Reading a nanobody interface on the essential recombination function protein

Target, essential recombination function protein (possibly a single domain): MKKIENTTEVKETKEETLKRLFLDNGLVKEDVYKDKRGFVIITRTGIDKIVSKQNITVAYEPVVMQKDWVVMRATATMKSGHKAKDVRNMMSFGEASDDNLMGGGKKFPVAMAEKRAMSRVVLKVAGFYEQGVFGQDEITD

Starting nanobody: DVQLVESGGGLVQPGGSLRLSCAASESSFRIIPMAWYRQGPGEQRELVAVIFPGGRTYYADSVKGRFTISRDNAKNMVYLLMSNLRPEDTAVYYCNRPGDGPWGQGTQVTVSS

Computed backbone of the complex, before any changes:
């Protein structure tokens, strides 16, 4: 949420920024929905498109590995060019517990924590998180 | 575009307590994890604590048992209750979503006699 240097106040609205992000990442209407609170949510398939389109790599590190509580740290790298200054790195966490897993997902808490961490860090590095856009796997309520 | 304002820092004696506050301006606050970080003199910024939307918490080993992170989703507030403070806890403390900038000004905590 760092304040950046202003150019003109009409450079891009939030709506214009989201439209550009959707187009740049090949997202279609089936990749996006609004939840009951009005948040814009990107589906798992949409996350995969962003990763593929932007050639994002994600590294994972388990930080809590308990029977009822798994926390995964994810680091995403996105390169927009060939120079070092064109590289973005972002980190986030995903977690899974009996409190937030449903159905068959309860058998795979490590995989679910990984998917949640991936969703957060991919949306951060690709600029969606700054616009209040979240991934389907991040919504647990 | 998310504005996070840290407060509550100050000068405290070893063994003392402080409560830091972090105010967020966005309603999306309640569905994302929040964290406290700190940066001591000449040190890199390090993660102190994370609180997830459901209330589960994760702490750095150096603060376990002494610090408590909490959140009030109705008020968009995150808190860090620091107890039994030590000189090595001296740092600028920052509130943010885990692992990214931009960073605010933070709030200075100084533990000294």
């Amino acid at each position: 949420m760092k304040k950046i240097e202003n150019t003109t106040e009409v450079k891009e609205t939030k709506e214009e920024t989201l439209k550009r992000l959707f187009l740049d990442n090949g997202l279609v209407k089936e990749d996006v929905y609004k939840d009951k609170r009005g948040f814009v949510i990107i589906t798992r398939t949409g996350i995969d498109k962003i990763v593929s389109k932007q050639n994002i790599t994600v590294a994972y590190e388990p930080v809590v590995m308990q029977k009822d509580w798994v926390v995964m740290r994810a680091t995403a790298t996105m390169k927009s060019g060939h120079k070092a200054k064109d590289v973005r790195n972002m980190m986030s966490f995903g977690e899974a517990s009996d409190d937030n897993l449903m159905g068959g997902g309860k058998k795979f808490p490590v995989a679910m924590a990984e998917k949640r961490a991936m969703s957060r860090v991919v949306l951060k590095v690709a600029g969606f998180y700054e616009q209040g856009v979240f991934g389907q796997d991040e919504i647990t309520d | 575009d998310v504005q996070l304002v840290e407060s509550g820092g100050g000068l405290v004696q070893p063994g003392g307590s402080l409560r830091l506050s972090c105010a967020a301006s966005e309603s999306s606050f309640r569905i994302i994890p929040m964290a406290w970080y700190r940066q001591g003199p000449g040190e890199q910024r390090e993660l102190v604590a994370v609180i997830f939307p459901g209330g589960r918490t994760y702490y750095a080993d150096s603060v376990k048992g002494r610090f408590t992170i909490s959140r009030d989703n109705a008020k968009n507030m995150v808190y860090l209750l620091m107890s039994n403070l030590r000189p090595e806890d001296t740092a600028v403390y920052y509130c943010n979503r885990p692992g990214d900038g931009p960073w605010g000004q933070g709030t200075q905590v100084t533990v000294s006699s």

The target site includes a strand surface carrying Val63, Trp69, Val71 and Phe93, helical residues Arg120, Lys124, Tyr129 and Glu138, and a patch around Phe39 and Phe134. Numbering runs sequentially along each chain, without an antibody scheme. Mutated residues belong to the binder, and their contact partners to the target. Every structure, and every gain, loss or lack of change, is a computational estimate rather than a measurement.

The first candidate is Y58I in CDR2, where tyrosine rests on Val63 and Val64. Predicted binding is stronger, making this the running best. Isoleucine packs against Trp69 and Phe93 instead, although binder Arg56 loses a hydrogen bond to the Asp68 backbone. A compact, branched side chain probably fits these aromatics better.

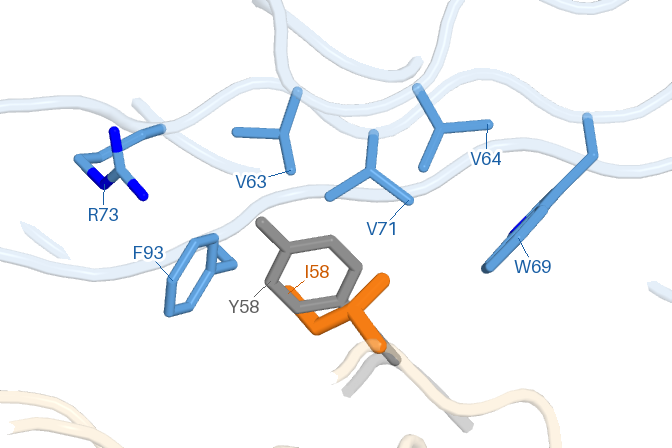
Y58I near Val63, Trp69 and Phe93, with the old side chain gray, the new one orange and target residues blue. Only one of the repeated predictions is pictured each time, with dashes for its possible hydrogen bonds; the text goes by what most predictions agree on, which may be fewer bonds.

Next comes I31E in CDR1, where isoleucine lies against Phe39 and Phe134. Predicted binding weakens. Glutamate keeps both contacts and adds a salt bridge to Arg37, which apparently does not repay the cost of placing a charge against nonpolar rings.

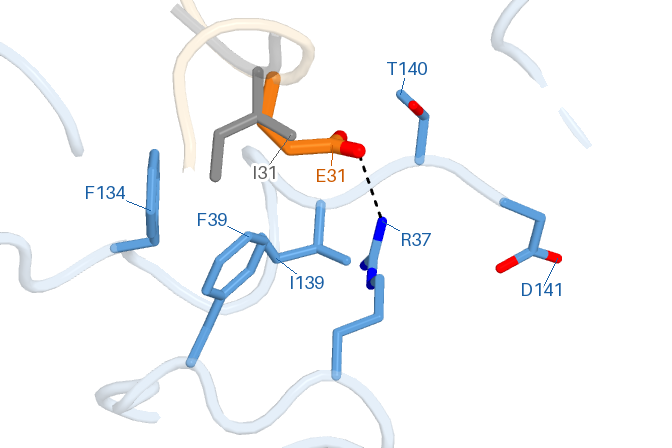
I31E beside Arg37, Phe39 and Phe134.

In P33N + R56D, the proline touches Arg120, while the arginine packs on Trp69 and Ser97 and pairs with Asp99. The model gives weaker binding. Asn33 adds a hydrogen bond to the Phe93 backbone, but Asp56 retains only Trp69. An acid near Asp68 and Asp99 may be unwelcome, though either mutation could be responsible.

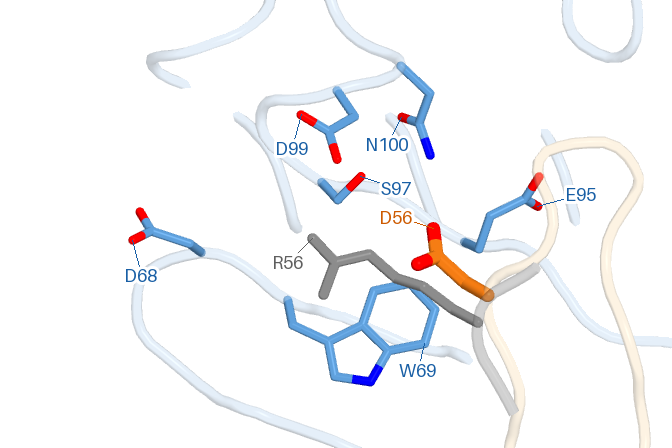
R56D near Asp68, Trp69 and Asp99.

P33K + T57V replaces the same proline, along with a CDR2 threonine that grazes Trp69. Predicted binding is much weaker, and the complex cannot be modelled reliably. Lysine might be repelled by Arg120, but there are no dependable contacts to confirm this.

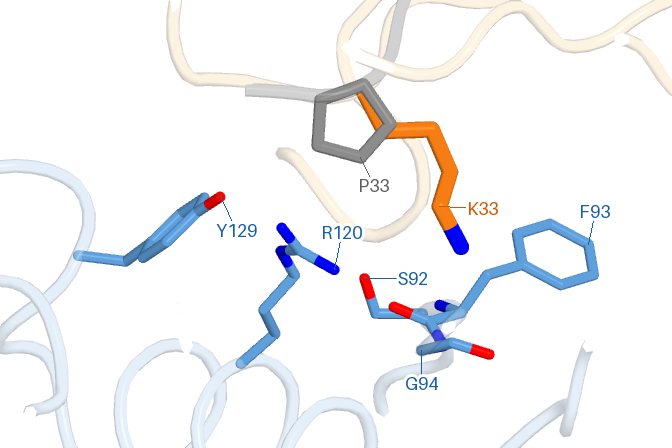
P33K near Phe93 and Arg120, with the variant laid onto the earlier pose.

T57A + P98L changes that threonine and a CDR3 proline that touches Phe93 and hydrogen-bonds through its backbone to Lys124. Binding is predicted to be stronger, and both mutations join the running best. Leu98 keeps the proline's contacts, and Ala57 remains peripheral. Binder residues Ile32, Ile58 and Asp100 gain Tyr129, Val71 and Lys124 respectively, while binder Arg97 leaves Tyr129. The interface may settle more snugly, but neither mutation can be credited alone.

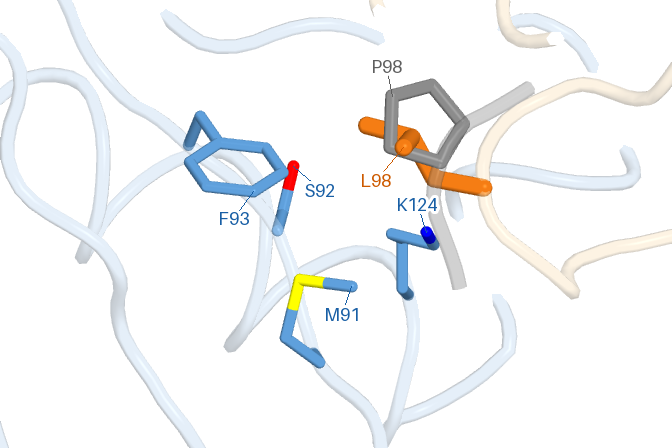
P98L beside Phe93 and Lys124.

S28F + R56F alters a CDR1 serine lying on Phe39 and Phe134, and the arginine paired with Asp99. The result is weaker predicted binding. Both phenylalanines keep their predecessors' packing partners, but the salt bridge disappears, a plausible cause of the decline.

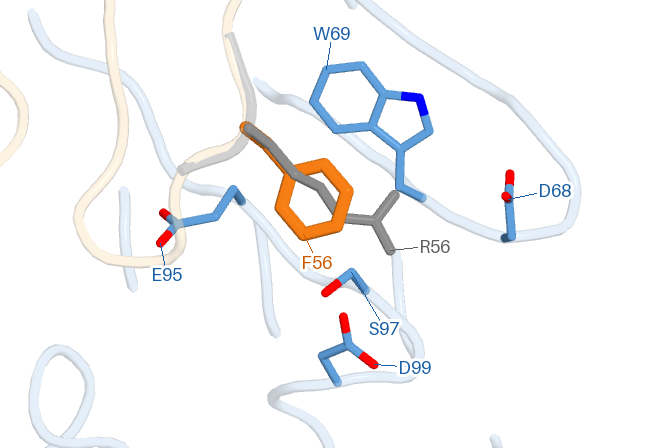
R56F near Trp69, Ser97 and Asp99.

S28Y changes only the serine on Phe39 and Phe134. Predicted binding is essentially unchanged, so serine stays. Tyrosine additionally reaches Gly132, to no evident benefit. Tolerance of a ring here suggests, without proving, that R56F was the costly part of the previous pair.

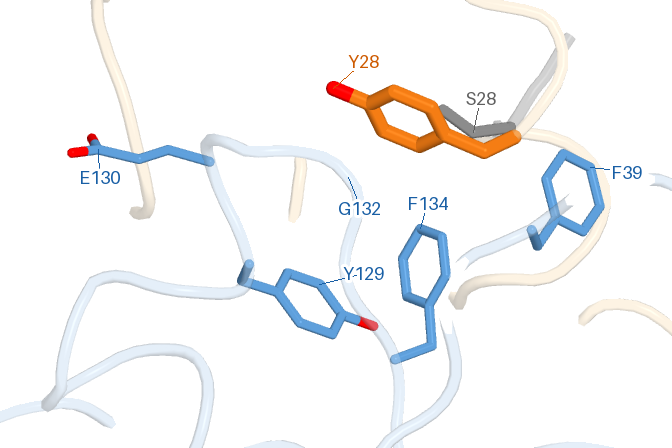
S28Y beside Phe39, Gly132 and Phe134.

F52Y adds a hydroxyl to the CDR2 ring that sits among Trp69, Val71, Phe93 and Glu95. Computed binding becomes much weaker, with no trustworthy pose. One inference is that the ring fits too closely to accommodate an extra polar group.

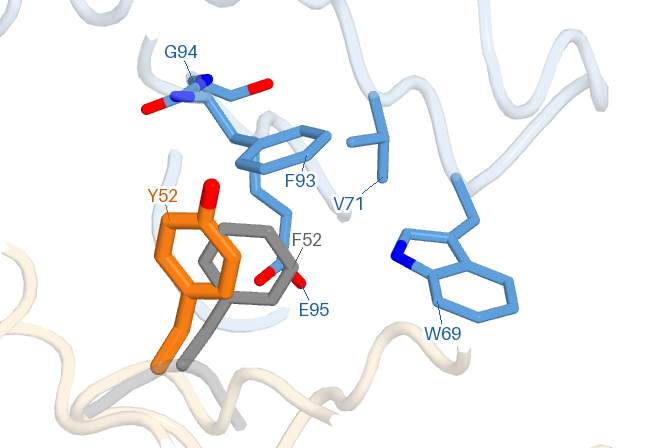
F52Y among Trp69, Val71, Phe93 and Glu95.

F52P + L98D replaces that ring together with the leucine on Phe93. Predicted binding is far weaker. Pro52 touches only Glu95. Asp98 gains a hydrogen bond to Ser92 and a salt bridge to Lys124, but leaves Phe93. The new polar contacts seem a poor exchange for so much hydrophobic packing.

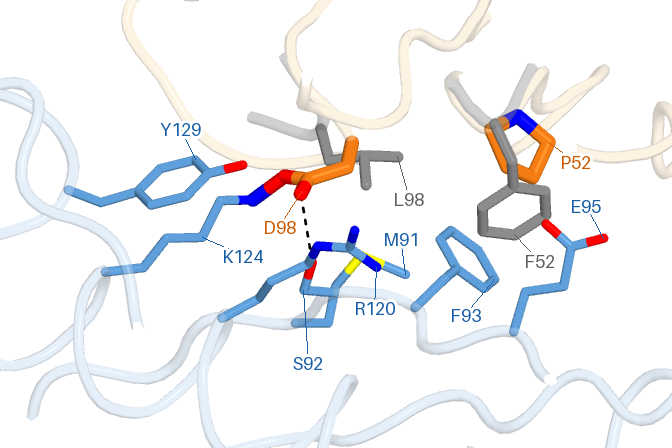
F52P + L98D near Ser92, Phe93, Glu95 and Lys124.

I32D + D100R changes a CDR1 isoleucine on Tyr129 and Phe134, and a CDR3 aspartate that touches Lys124 but lies near the like-charged Glu130. Predicted binding strengthens, and this becomes the running best. The pose shifts. Arg100 packs along Tyr129, Gly132 and Phe134, hydrogen-bonds to Tyr129 and the Val133 backbone, and forms a salt bridge with Glu138. Asp32 keeps Phe134 but sits near Glu138. Binder Asp1 now pairs with Lys14, and binder Arg56 trades Asp99 for Asp68. The network around Arg100 probably outweighs its proximity to Arg120, though the two mutations are not separated.

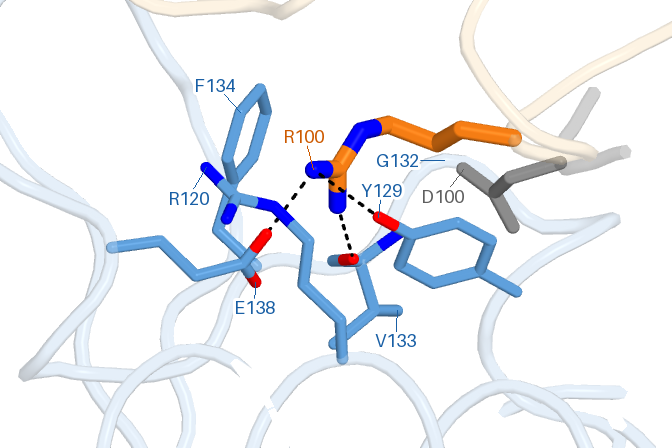
D100R near Tyr129, Val133, Phe134 and Glu138, with the old binder laid onto the new pose.

V50S + I58F alters a CDR2 valine on Phe93 and the isoleucine now touching Val63, Trp69, Val71 and Phe93. The prediction is much weaker binding. Ser50 makes no stable contact, Phe58 loses Trp69 and Val71, and binder Phe52 slips off Phe93. Shrinking one side chain while enlarging another likely disrupts the hydrophobic cluster.

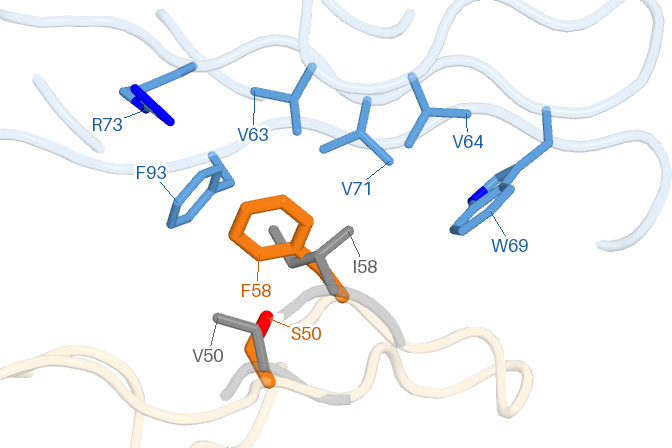
V50S + I58F near Val63, Trp69, Val71 and Phe93.

R56K + R100D replaces the arginine holding Asp68 and Trp69, and the one reaching Tyr129 and Glu138. Modelled binding is far weaker. Lys56 keeps only Trp69 despite its positive charge, and Asp100 scarcely reaches Lys124. Binder Gly101 also loses its backbone hydrogen bond with Tyr129. Arginine's reach and hydrogen-bonding capacity may matter at either position or both.

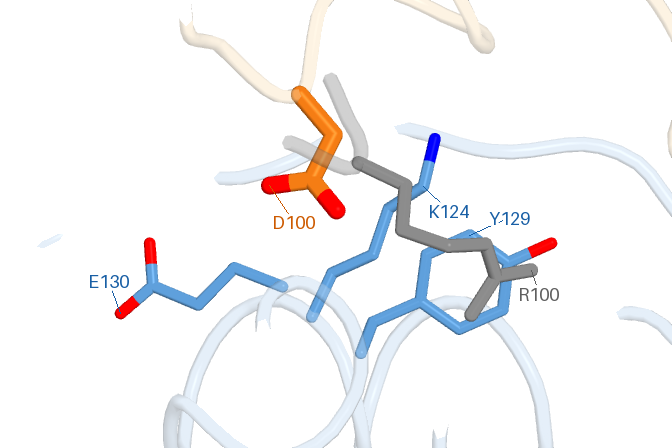
R100D near Lys124, Tyr129 and Glu130, with the old binder laid onto the new pose.

G99W enlarges a CDR3 glycine that only brushes Lys124, Tyr129 and Glu130. Predicted binding is weaker. Tryptophan packs on Lys124 and Tyr129, but binder Leu98 loses its backbone hydrogen bond to Lys124. Glycine probably permits a loop shape that a side chain disturbs.

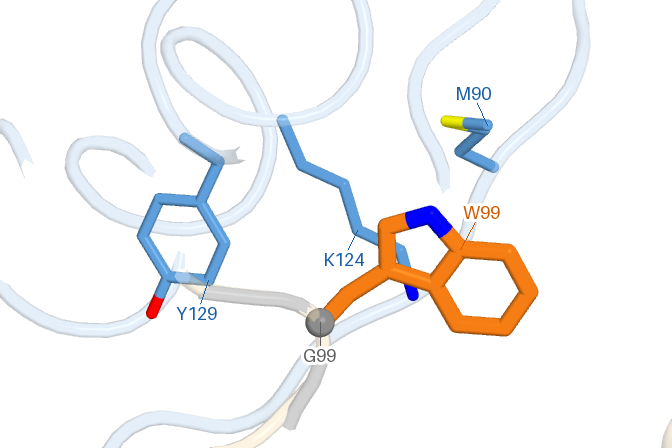
G99W beside Lys124 and Tyr129.

L98H + G99L changes that glycine and the leucine contacting Phe93 and Lys124. This candidate is predicted to bind much more weakly. His98 keeps Phe93 and hydrogen-bonds to Ser92, and Leu99 touches Lys124. However, the backbone hydrogen bonds from binder positions 98 and 101 are lost, again suggesting a distorted loop.

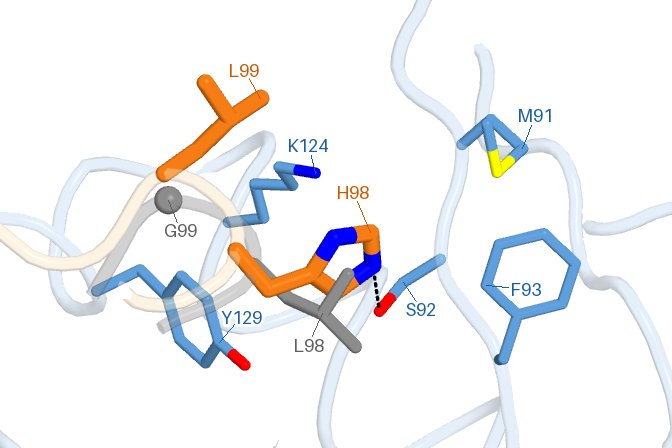
L98H + G99L near Ser92, Phe93, Lys124 and Tyr129.

P53F + R100Y replaces a CDR2 proline with no lasting target contact, and the arginine bridging to Glu138. Predicted binding weakens greatly. Phe53 finds no steady partner, while Tyr100 moves to Met90, Lys124 and the Glu130 backbone. The pose shifts, and binder Ser28 and Ile31 leave Phe39. Losing the arginine's network is a likely contributor.

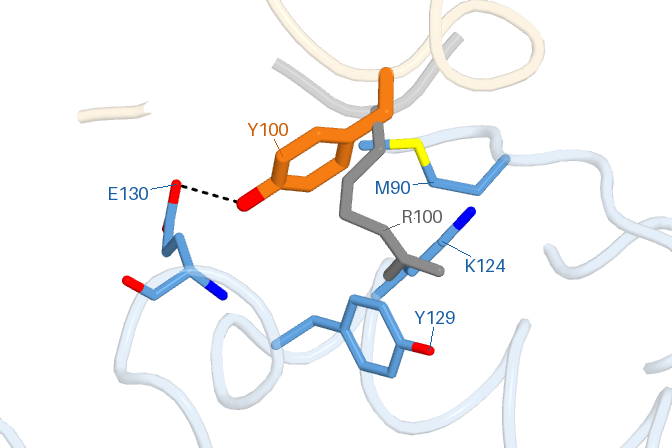
R100Y near Met90, Lys124 and Glu130, with the old binder laid onto the new pose.

G54I + G99T replaces a CDR2 glycine at the fringe of Asp99, and the CDR3 glycine near Lys124. Much weaker binding is predicted, and the pose is uncertain. Branched side chains could restrict either loop, but no reliable contacts are available to explain the result.

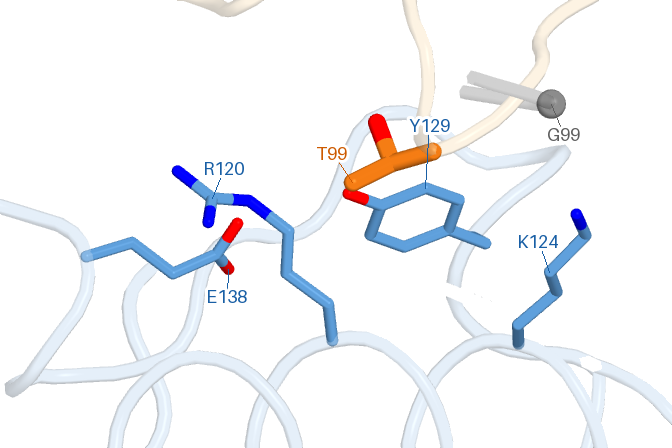
G99T near Lys124 and Tyr129, with the variant laid onto the earlier pose.

S27N changes a CDR1 serine that just skims Phe39. Predicted binding holds about level, and the mutation is not kept. Asparagine only grazes Arg37 and Phe39, as suits a position at the rim.

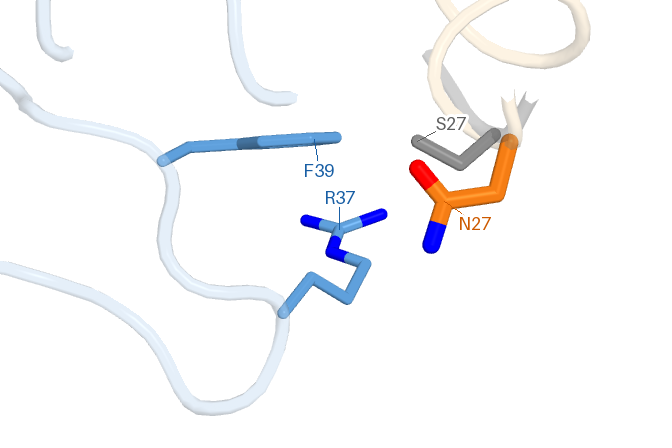
S27N near Arg37 and Phe39.

S28Y returns on the current running best, where serine still touches Phe39 and Phe134. There is no appreciable change in predicted binding, and serine remains. Tyrosine exchanges Phe134 for Arg37, apparently an even trade.

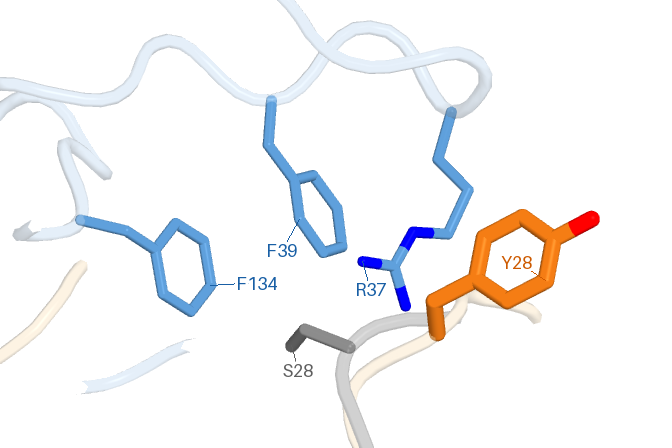
S28Y beside Arg37, Phe39 and Phe134.

The overall best carries I32D + T57A + Y58I + P98L + D100R. Its interface is modelled with confidence, and its predicted binding is much stronger than that of the starting nanobody.

Final sequence: DVQLVESGGGLVQPGGSLRLSCAASESSFRIDPMAWYRQGPGEQRELVAVIFPGGRAIYADSVKGRFTISRDNAKNMVYLLMSNLRPEDTAVYYCNRLGRGPWGQGTQVTVSS

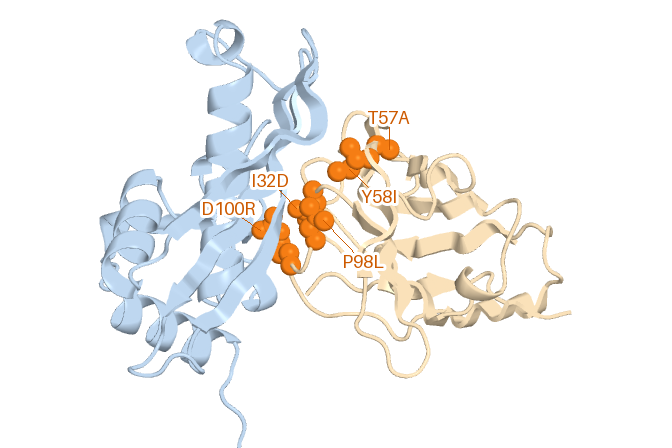
The final complex, with the target pale blue, the binder pale orange and side chains that differ from the start as orange spheres.

The predictions favor a closely fitted hydrophobic cluster over the target's Trp69, Val71 and Phe93, supplied by binder Leu47, Val50, Phe52, Ile58 and Leu98. Position 52 does best with phenylalanine, and position 58 with a branched aliphatic side chain. Binder Ile31 provides a nonpolar contact for the target's Phe39 and Phe134, while binder positions 27 and 28 tolerate larger residues without gain.

Around this core, the predictions favor arginine at binder position 100, reaching the target's Tyr129 and Glu138, and at position 56, facing its acidic loop, although the evidence for both comes from paired mutations. They also favor keeping binder Pro33 and Gly99. The changes to avoid are polar groups on the aromatic patches, and added bulk that costs CDR3 its backbone hydrogen bonds.